# Editing a nanobody against a Pseudonocardia polyketide cyclase

The target was a polyketide cyclase from Pseudonocardia, or possibly one domain of it. Its site combined a largely hydrophobic helical stretch, dotted with arginine and histidine, with neighbouring strands and loops.

Target sequence: MSRAELVVELDVAAPAELVWDTVMDWPRQGDWILATRVEVTEGDGRSVGSRVSAVTGVGPLGVLDTMVVTEWAEQRPDGPFRCVVDHTGRVVRGDGVFEVVGTGPGRCRFRWVERLDLPLGAVGRLGWPVVRPAMQAGVAHSMRRMARECEGRHRTGQGG

Starting nanobody: QVQLVESGGGMVQPGGSLRLSCAASGFTDDVFVDSWVRRAPGKGPEWVSTITYDGSIKDYADSVKGRFTISRDNAKNTLYLQMNSLKPEDTALYYCAKFGFFGIALLDYWGQGTQVTVSS

Predicted complex (target, then binder):
Amino acid sequence: MSRAELVVELDVAAPAELVWDTVMDWPRQGDWILATRVEVTEGDGRSVGSRVSAVTGVGPLGVLDTMVVTEWAEQRPDGPFRCVVDHTGRVVRGDGVFEVVGTGPGRCRFRWVERLDLPLGAVGRLGWPVVRPAMQAGVAHSMRRMARECEGRHRTGQGG
Amino acid sequence: QVQLVESGGGMVQPGGSLRLSCAASGFTDDVFVDSWVRRAPGKGPEWVSTITYDGSIKDYADSVKGRFTISRDNAKNTLYLQMNSLKPEDTALYYCAKFGFFGIALLDYWGQGTQVTVSS
Repeated sequence: MSRAELVVELDVAAPAELVWDTVMDWPRQGDWILATRVEVTEGDGRSVGSRVSAVTGVGPLGVLDTMVVTEWAEQRPDGPFRCVVDHTGRVVRGDGVFEVVGTGPGRCRFRWVERLDLPLGAVGRLGWPVVRPAMQAGVAHSMRRMARECEGRHRTGQGG
Repeated sequence: QVQLVESGGGMVQPGGSLRLSCAASGFTDDVFVDSWVRRAPGKGPEWVSTITYDGSIKDYADSVKGRFTISRDNAKNTLYLQMNSLKPEDTALYYCAKFGFFGIALLDYWGQGTQVTVSS
């Protein structure tokens, strides 16, 4: 079983708290990740032991990504903020890390790390060198959409 | 189920150009990225280029950067690859592929592809 790692980092023109609260509102992740629904299935989604479920695609044909929160740290207002999840599904296995740190007034850095054990079928048909660029583009795209939402909300709050 | 049909391949001299198309039908799931993948004789699949569904991210293998341009027309449900300054090393069977968020390929069939041959 091959192991994949993706790291996406963004500078965001919004306060660290806003970005953290936005990204950790788990059901809102479906707003940025196409054809994806996310729900908290146990706990509050903001503490160790919380469980989260995501489905990408059409119901019985979708990919199920189940997660358990294994680390949670908040240092308000400017971070560091950190969440680690284990991916516990049949297809999606490994861990994920979400981090936010303030870098100045109304600015922060967001980092998302995924370390995934890919299913043999998907890697076997196309191979990781083919899959990795597509996966990187998809993750980066989703994160940029989140960042733009946060930046827009920050501007509106300052203008309002 | 997604059905993908590639076209636009052919024979061309070095330095020439071709435009590949990939017509998609039967979208039942939204996809995040479209990719072009090629398979040269005796080799495994090689990633060529990727575009996100809204066109905001485009990326290319180093071997084709500056020569190939990926694009899409969502109204026609069609993916394109404009290939310029073609080299003998670009000779391959070209396929399109569609991926969801975690890189799961949605190909129901490893299709026929479209052959590109670059020779003198």

All structures and binding effects were computed rather than measured. Residues are numbered sequentially along each chain, not by an antibody scheme. Each round edited the template, meaning the best binder so far.

Round 1. Changing phenylalanine 32 to tyrosine in CDR1 left predicted affinity about the same. The phenylalanine grazed target Leu34 and the tyrosine grazed target Val58, so neither ring was well engaged. The starting design remained the template.

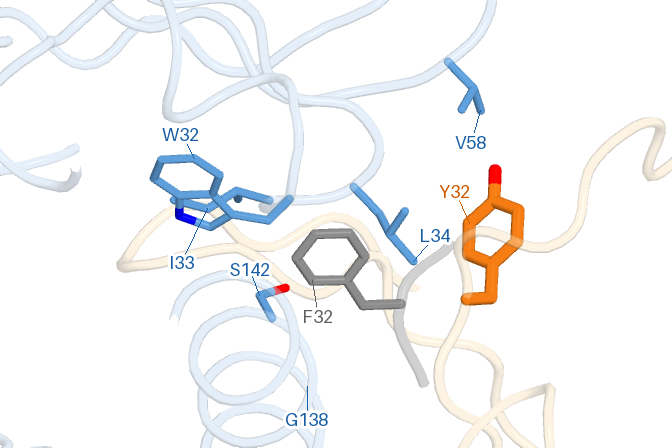
Phenylalanine 32 to tyrosine, with the old side chain gray, the new one orange and target residues, including Leu34 and Val58, blue. The close-ups each come from a single predicted structure, whose polar contacts are dashed; only those that persist from model to model count as bonds in the text.

Round 2. With aspartate 29 to asparagine and phenylalanine 32 to leucine, both in CDR1, binding was predicted to improve. Position 29 made no lasting contact in either form, but Leu32 settled against target Leu34 and Gly138. Binder Asp54 and Phe102 gained target His141 and Glu114 respectively, while binder Pro45 left target Val130. Leucine may have fitted between loop and helix better than a ring, though neither edit was tested alone. Both entered the template.

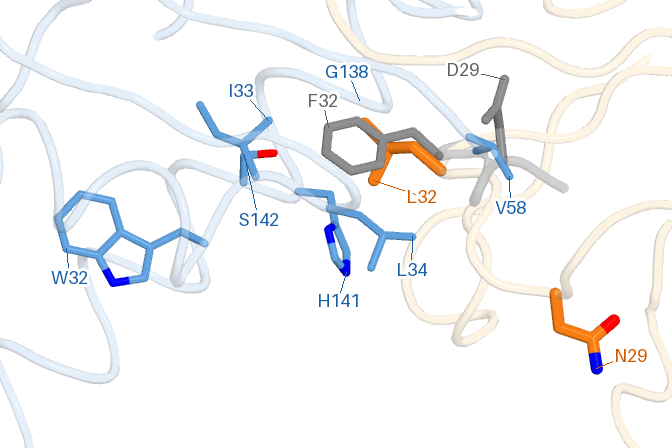
Phenylalanine 32 to leucine and aspartate 29 to asparagine, with target Leu34, Gly138 and His141.

Round 3. As for valine 31 to tryptophan in CDR1, the variant was expected to bind more loosely. Tryptophan pressed against target Leu34, which valine had only brushed, but the binder shifted. Its Leu32, Tyr53 and Phe101 lost target Gly138, His141 and Ile33 respectively, and new CDR3 contacts apparently did not compensate. Valine stayed.

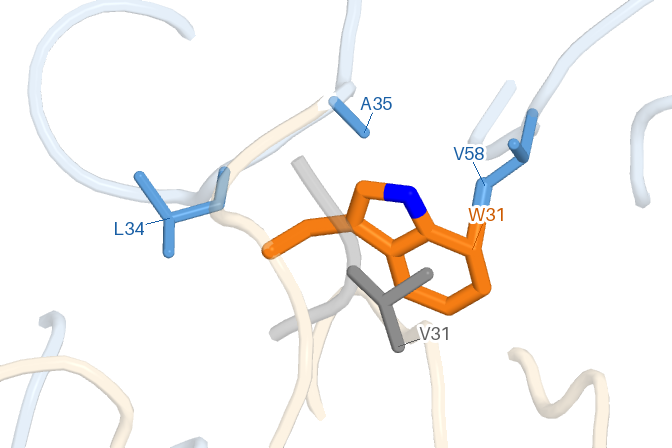
Valine 31 to tryptophan, with target Leu34, Ala35 and Val58.

Round 4. Changing threonine 52 to glutamine in CDR2 sharply lowered predicted affinity. Threonine had rested against target Ala137 and His141. A longer side chain may have lacked room beside the helix, but the variant could not be placed reliably, so its contacts offered no explanation. The edit was dropped.

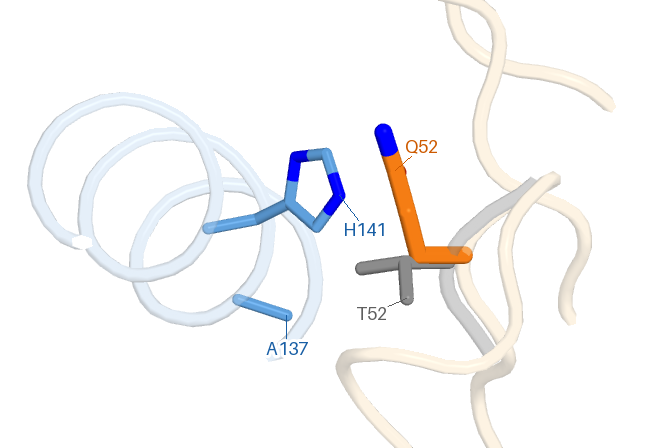
Threonine 52 to glutamine, overlaid on the template's pose, with target Ala137 and His141.

Round 5. For aspartate 30 to threonine in CDR1, modelled binding improved. Both residues only skimmed target Leu34, Ala35 and Val58, so the contacts did not explain the gain. Removing a charge beside a hydrophobic patch may have helped. Thr30 joined Asn29 and Leu32 in the template.

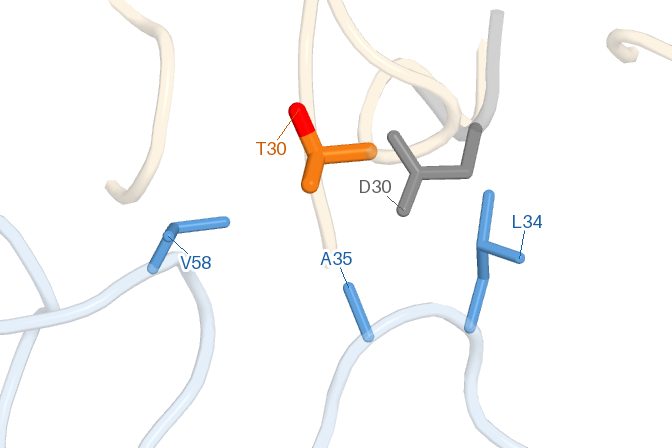
Aspartate 30 to threonine, with target Leu34, Ala35 and Val58.

Round 6. With threonine 30 to glycine in CDR1 and isoleucine 104 to leucine in CDR3, the binder was expected to hold far more loosely. Gly30 kept no steady contact, and residue 104 traded target Val63 for Glu114 and Leu116. Binder Phe102 lost target His87 and Glu114, perhaps displaced by the leucine, although glycine could also have loosened CDR1. Neither was kept.

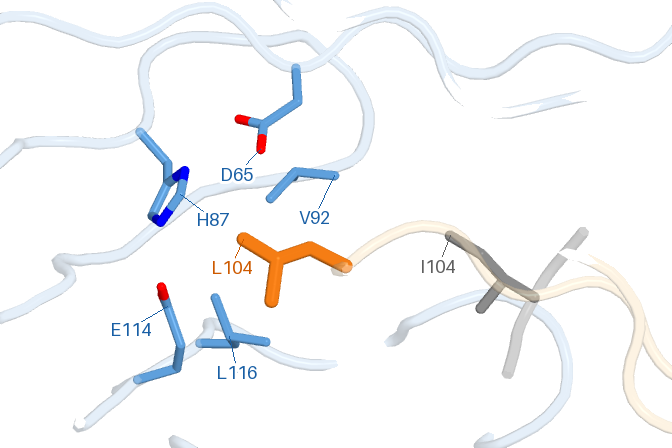
Isoleucine 104 to leucine, with the template overlaid on the new pose near target His87, Glu114 and Leu116.

Round 7. Changing leucine 107 to valine in CDR3 kept computed affinity roughly level. The shorter side chain gave up target Gly121 and Ala122, suggesting that those contacts contributed little. The template retained leucine.

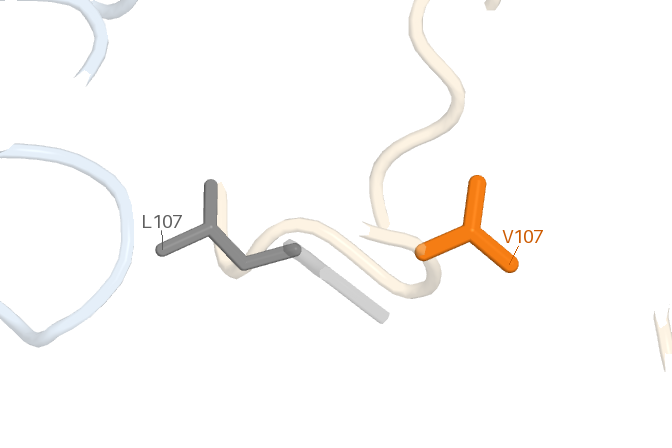
Leucine 107 to valine, with the template overlaid on the new pose and no target residue near enough to draw.

Round 8. For leucine 32 to isoleucine in CDR1 with phenylalanine 102 to isoleucine in CDR3, predicted binding deteriorated greatly. Ile32 kept target Leu34 but lost Gly138, while residue 102 left target His87, Val92 and Glu114 for Ile33. Binder Tyr53 and Phe101 also lost contacts. Both edits preserved hydrophobicity, so shape probably mattered at one or both positions. The pair was discarded.

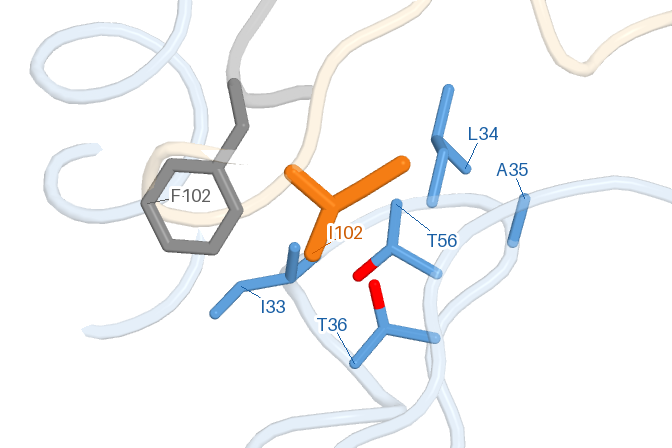
Phenylalanine 102 to isoleucine, with the template overlaid on the new pose near target Ile33, Leu34 and Thr56.

Round 9. As for leucine 32 to alanine, the variant was modelled as binding far more loosely. Alanine scarcely reached target Leu34 and missed Gly138. The binder moved, its Ile57 losing target Arg144 and its Phe101 losing target Trp112 and Val139. Leucine, whose bulk seemed to steady the wider interface, stayed.

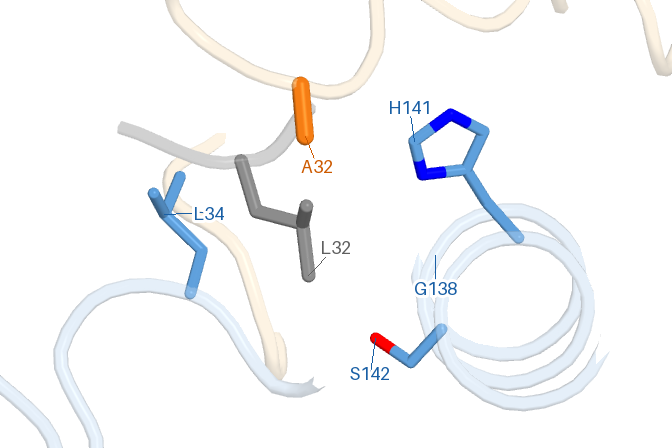
Leucine 32 to alanine, with target Leu34, Gly138, His141 and Ser142.

Round 10. Changing leucine 32 to tryptophan lowered predicted affinity. The large ring found no stable contact, while binder Phe102 lost target Val92 and binder Ile104 lost target Val63. Together with the alanine result, this suggested a space suited to a medium-sized side chain. The template was unchanged.

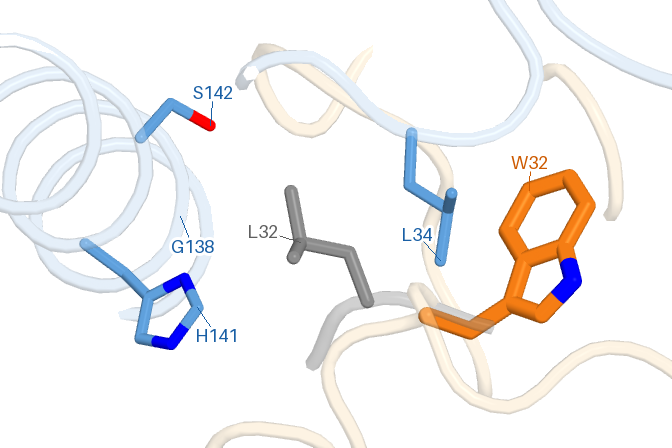
Leucine 32 to tryptophan, with target Leu34, Gly138, His141 and Ser142.

Round 11. For serine 35 to lysine in CDR1 with aspartate 54 to arginine in CDR2, computed binding deteriorated severely. Serine had lightly touched target Ala134, and aspartate had hydrogen-bonded to target His141. No dependable pose emerged to explain the result. Long, positive side chains might have crowded the helix or been repelled by its arginines. Both edits were dropped.

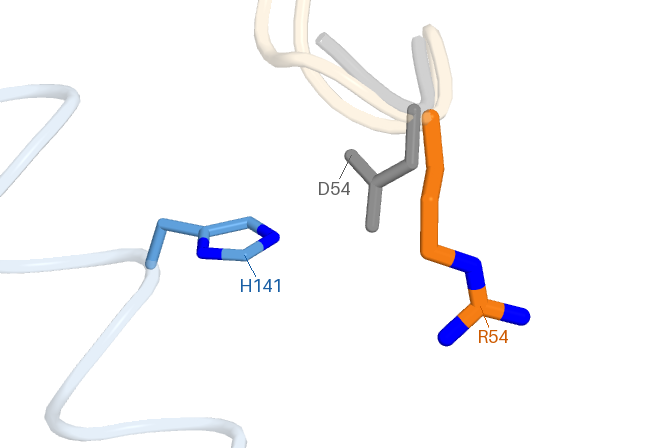
Aspartate 54 to arginine, overlaid on the template's pose, with target His141.

Round 12. With phenylalanine 99 to glutamate and aspartate 108 to leucine, both in CDR3, the binder was expected to hold much more weakly. Phenylalanine had lain against target Leu126 and Ala134, whereas glutamate merely brushed target Val131, Ala134 and Met135. Residue 108, previously free, reached target Leu126. Binder Phe102 took over target Trp112 and Val139 from binder Phe101. A charge on this nonpolar surface was a plausible cost, but the edits were not separated, and neither was kept.

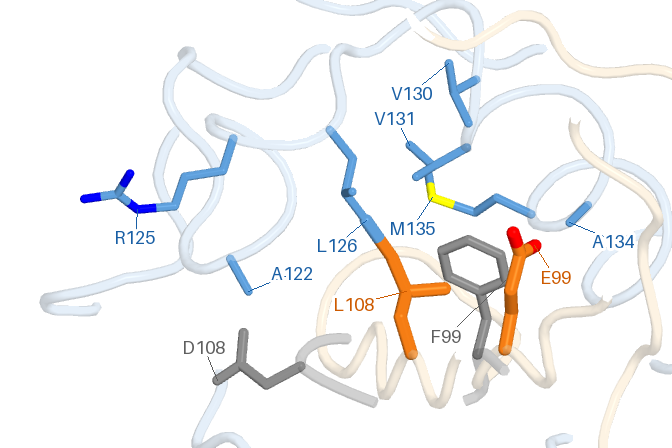
Phenylalanine 99 to glutamate and aspartate 108 to leucine, with target Leu126, Val131, Ala134 and Met135.

Round 13. Changing isoleucine 104 to asparagine in CDR3 reduced modelled affinity. The amide left target Val63 and only grazed target Met135. The pose shifted, with binder Phe101 losing target Trp112 and binder Phe102 losing target His87 and Val92. Isoleucine's hydrophobic contact may have held the loop in place, and it was retained.

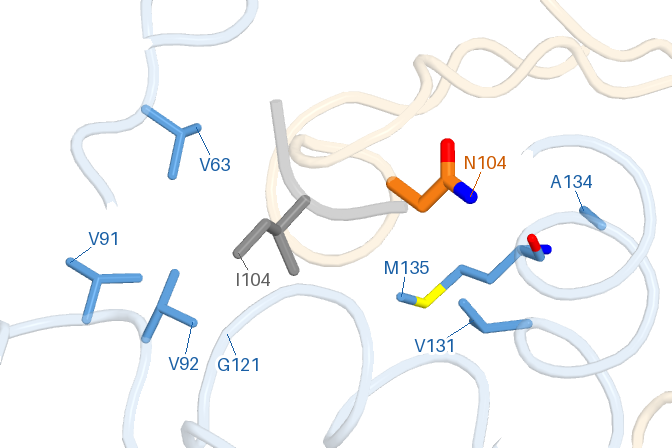
Isoleucine 104 to asparagine, with target Val63, Val92 and Met135.

Round 14. For threonine 30 to isoleucine in CDR1 with aspartate 54 to threonine in CDR2, binding was predicted to worsen greatly. Ile30 made firmer contact with target Val58, while Thr54 still touched target His141 but lacked the hydrogen bond. The binder shifted, its Leu32 losing target Gly138 and its Tyr53 losing target Leu34 and His141. Either the added bulk or the missing bond could have been responsible. The template stood.

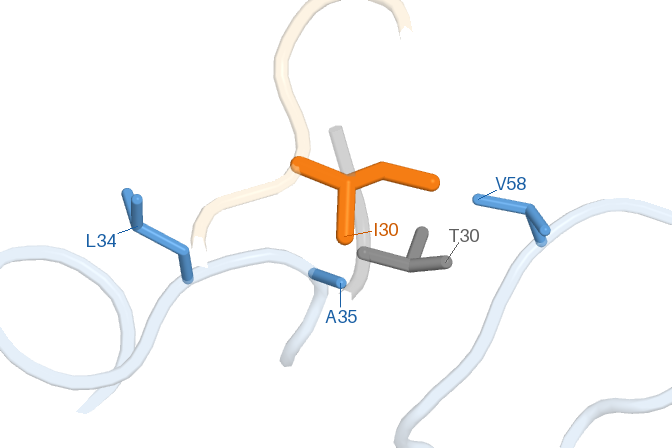
Threonine 30 to isoleucine, with target Leu34, Ala35 and Val58.

Round 15. As for phenylalanine 102 to asparagine in CDR3, the variant was expected to bind more loosely. The ring had spanned target His87, Val92 and Glu114, whereas asparagine only skimmed target Met135. Binder Phe101 also lost target Trp112. A small polar group apparently could not replace the broad aromatic surface, and phenylalanine stayed.

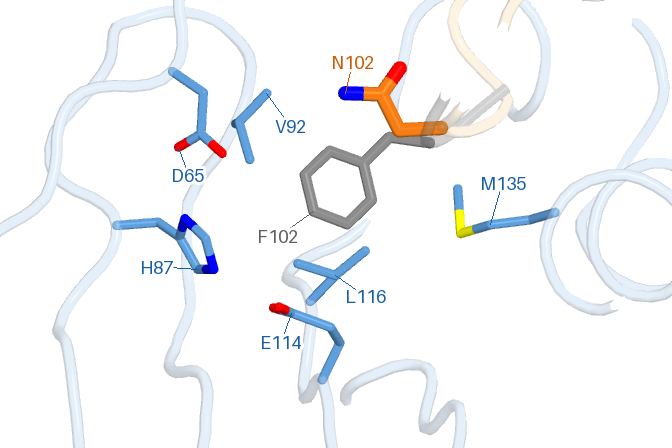
Phenylalanine 102 to asparagine, with target His87, Val92, Glu114 and Met135.

Round 16. Changing alanine 105 to valine in CDR3 lowered computed affinity. Alanine had made no steady contact, and valine reached target Val63. However, binder Phe102 lost target His87 and Val92, and binder Leu107 lost target Ala122. The new contact seemed to come at its neighbours' expense, and the edit was dropped.

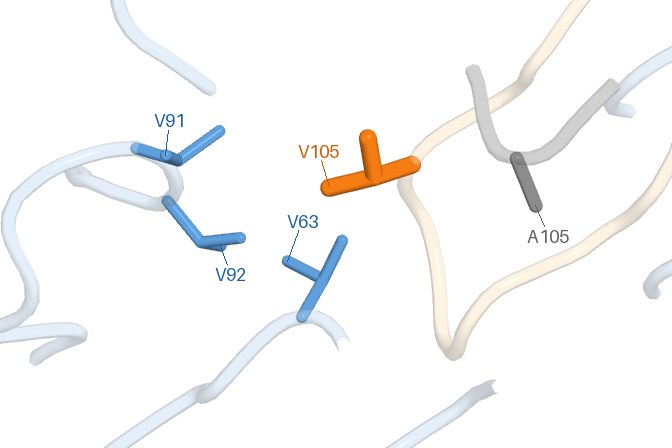
Alanine 105 to valine, with the template overlaid on the new pose near target Val63, Val91 and Val92.

Round 17. For phenylalanine 102 to lysine with leucine 107 to asparagine, both in CDR3, predicted binding deteriorated sharply. Lysine abandoned the ring's partners for target Thr56, and residue 107 left target Gly121 and Ala122 to graze Val63. The binder moved, its Phe101 losing target Ile33 and Trp112 and its Ile104 losing target Val63. The loop had probably become too polar for this surface. Neither edit was kept.

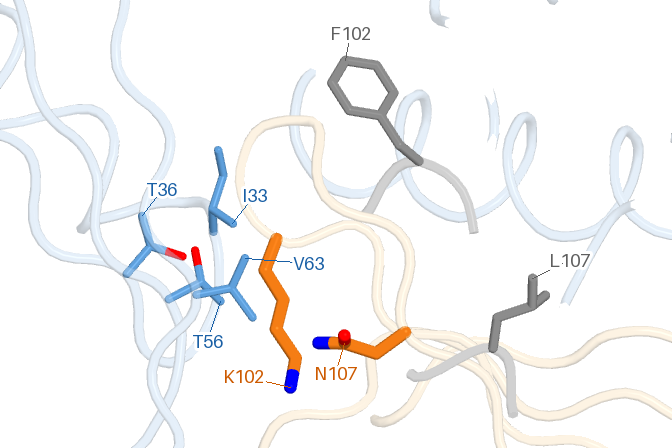
Phenylalanine 102 to lysine and leucine 107 to asparagine, with the template overlaid on the new pose near target Ile33, Thr56 and Val63.

The best design was the template from round 5, carrying aspartate 29 to asparagine, aspartate 30 to threonine and phenylalanine 32 to leucine. Its predicted binding was far better than the starting nanobody's, with moderate confidence in the modelled interface.

Final nanobody: QVQLVESGGGMVQPGGSLRLSCAASGFTNTVLVDSWVRRAPGKGPEWVSTITYDGSIKDYADSVKGRFTISRDNAKNTLYLQMNSLKPEDTALYYCAKFGFFGIALLDYWGQGTQVTVSS

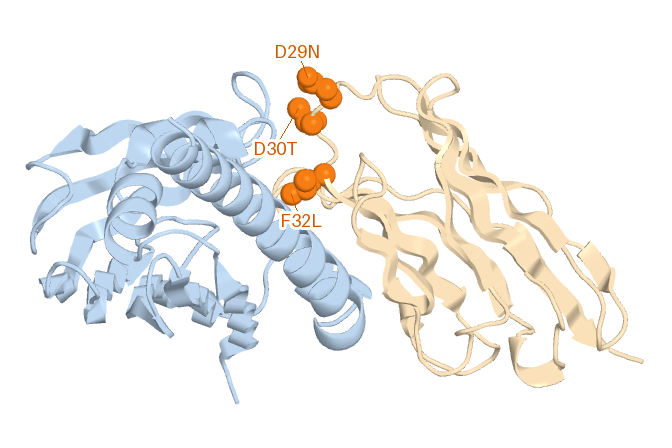
The final complex, with the target pale blue, the binder pale orange and side chains that differ from the start as orange spheres.

Against this target, the predictions favored a largely hydrophobic binder surface of closely matched shape. In CDR1, that meant a medium-sized leucine at 32 against target Leu34 and Gly138, valine over tryptophan at 31, and neutral threonine over aspartate at 30. In CDR2, compact Thr52 and hydrogen-bonding Asp54 met target His141, although Asp54 was never edited alone.

In CDR3, the predictions favored an aromatic ring at 102 against target His87, Val92 and Glu114, isoleucine at 104 against target Val63, and a small residue at 105. Binder Phe99 probably suited the nonpolar helix face, while position 107 tolerated shortening. Binder Trp47, Tyr53, Ile57 and Phe101 also lined the interface, but alternatives went untested.

The predictions disfavored polar replacements for the hydrophobic CDR3 residues, the pair of positive charges at 35 and 54, and extra bulk at 31, 32, 52 or 105. A new contact generally did not pay when it pulled the binder's Leu32, Tyr53, Phe101 or Phe102 away from their partners.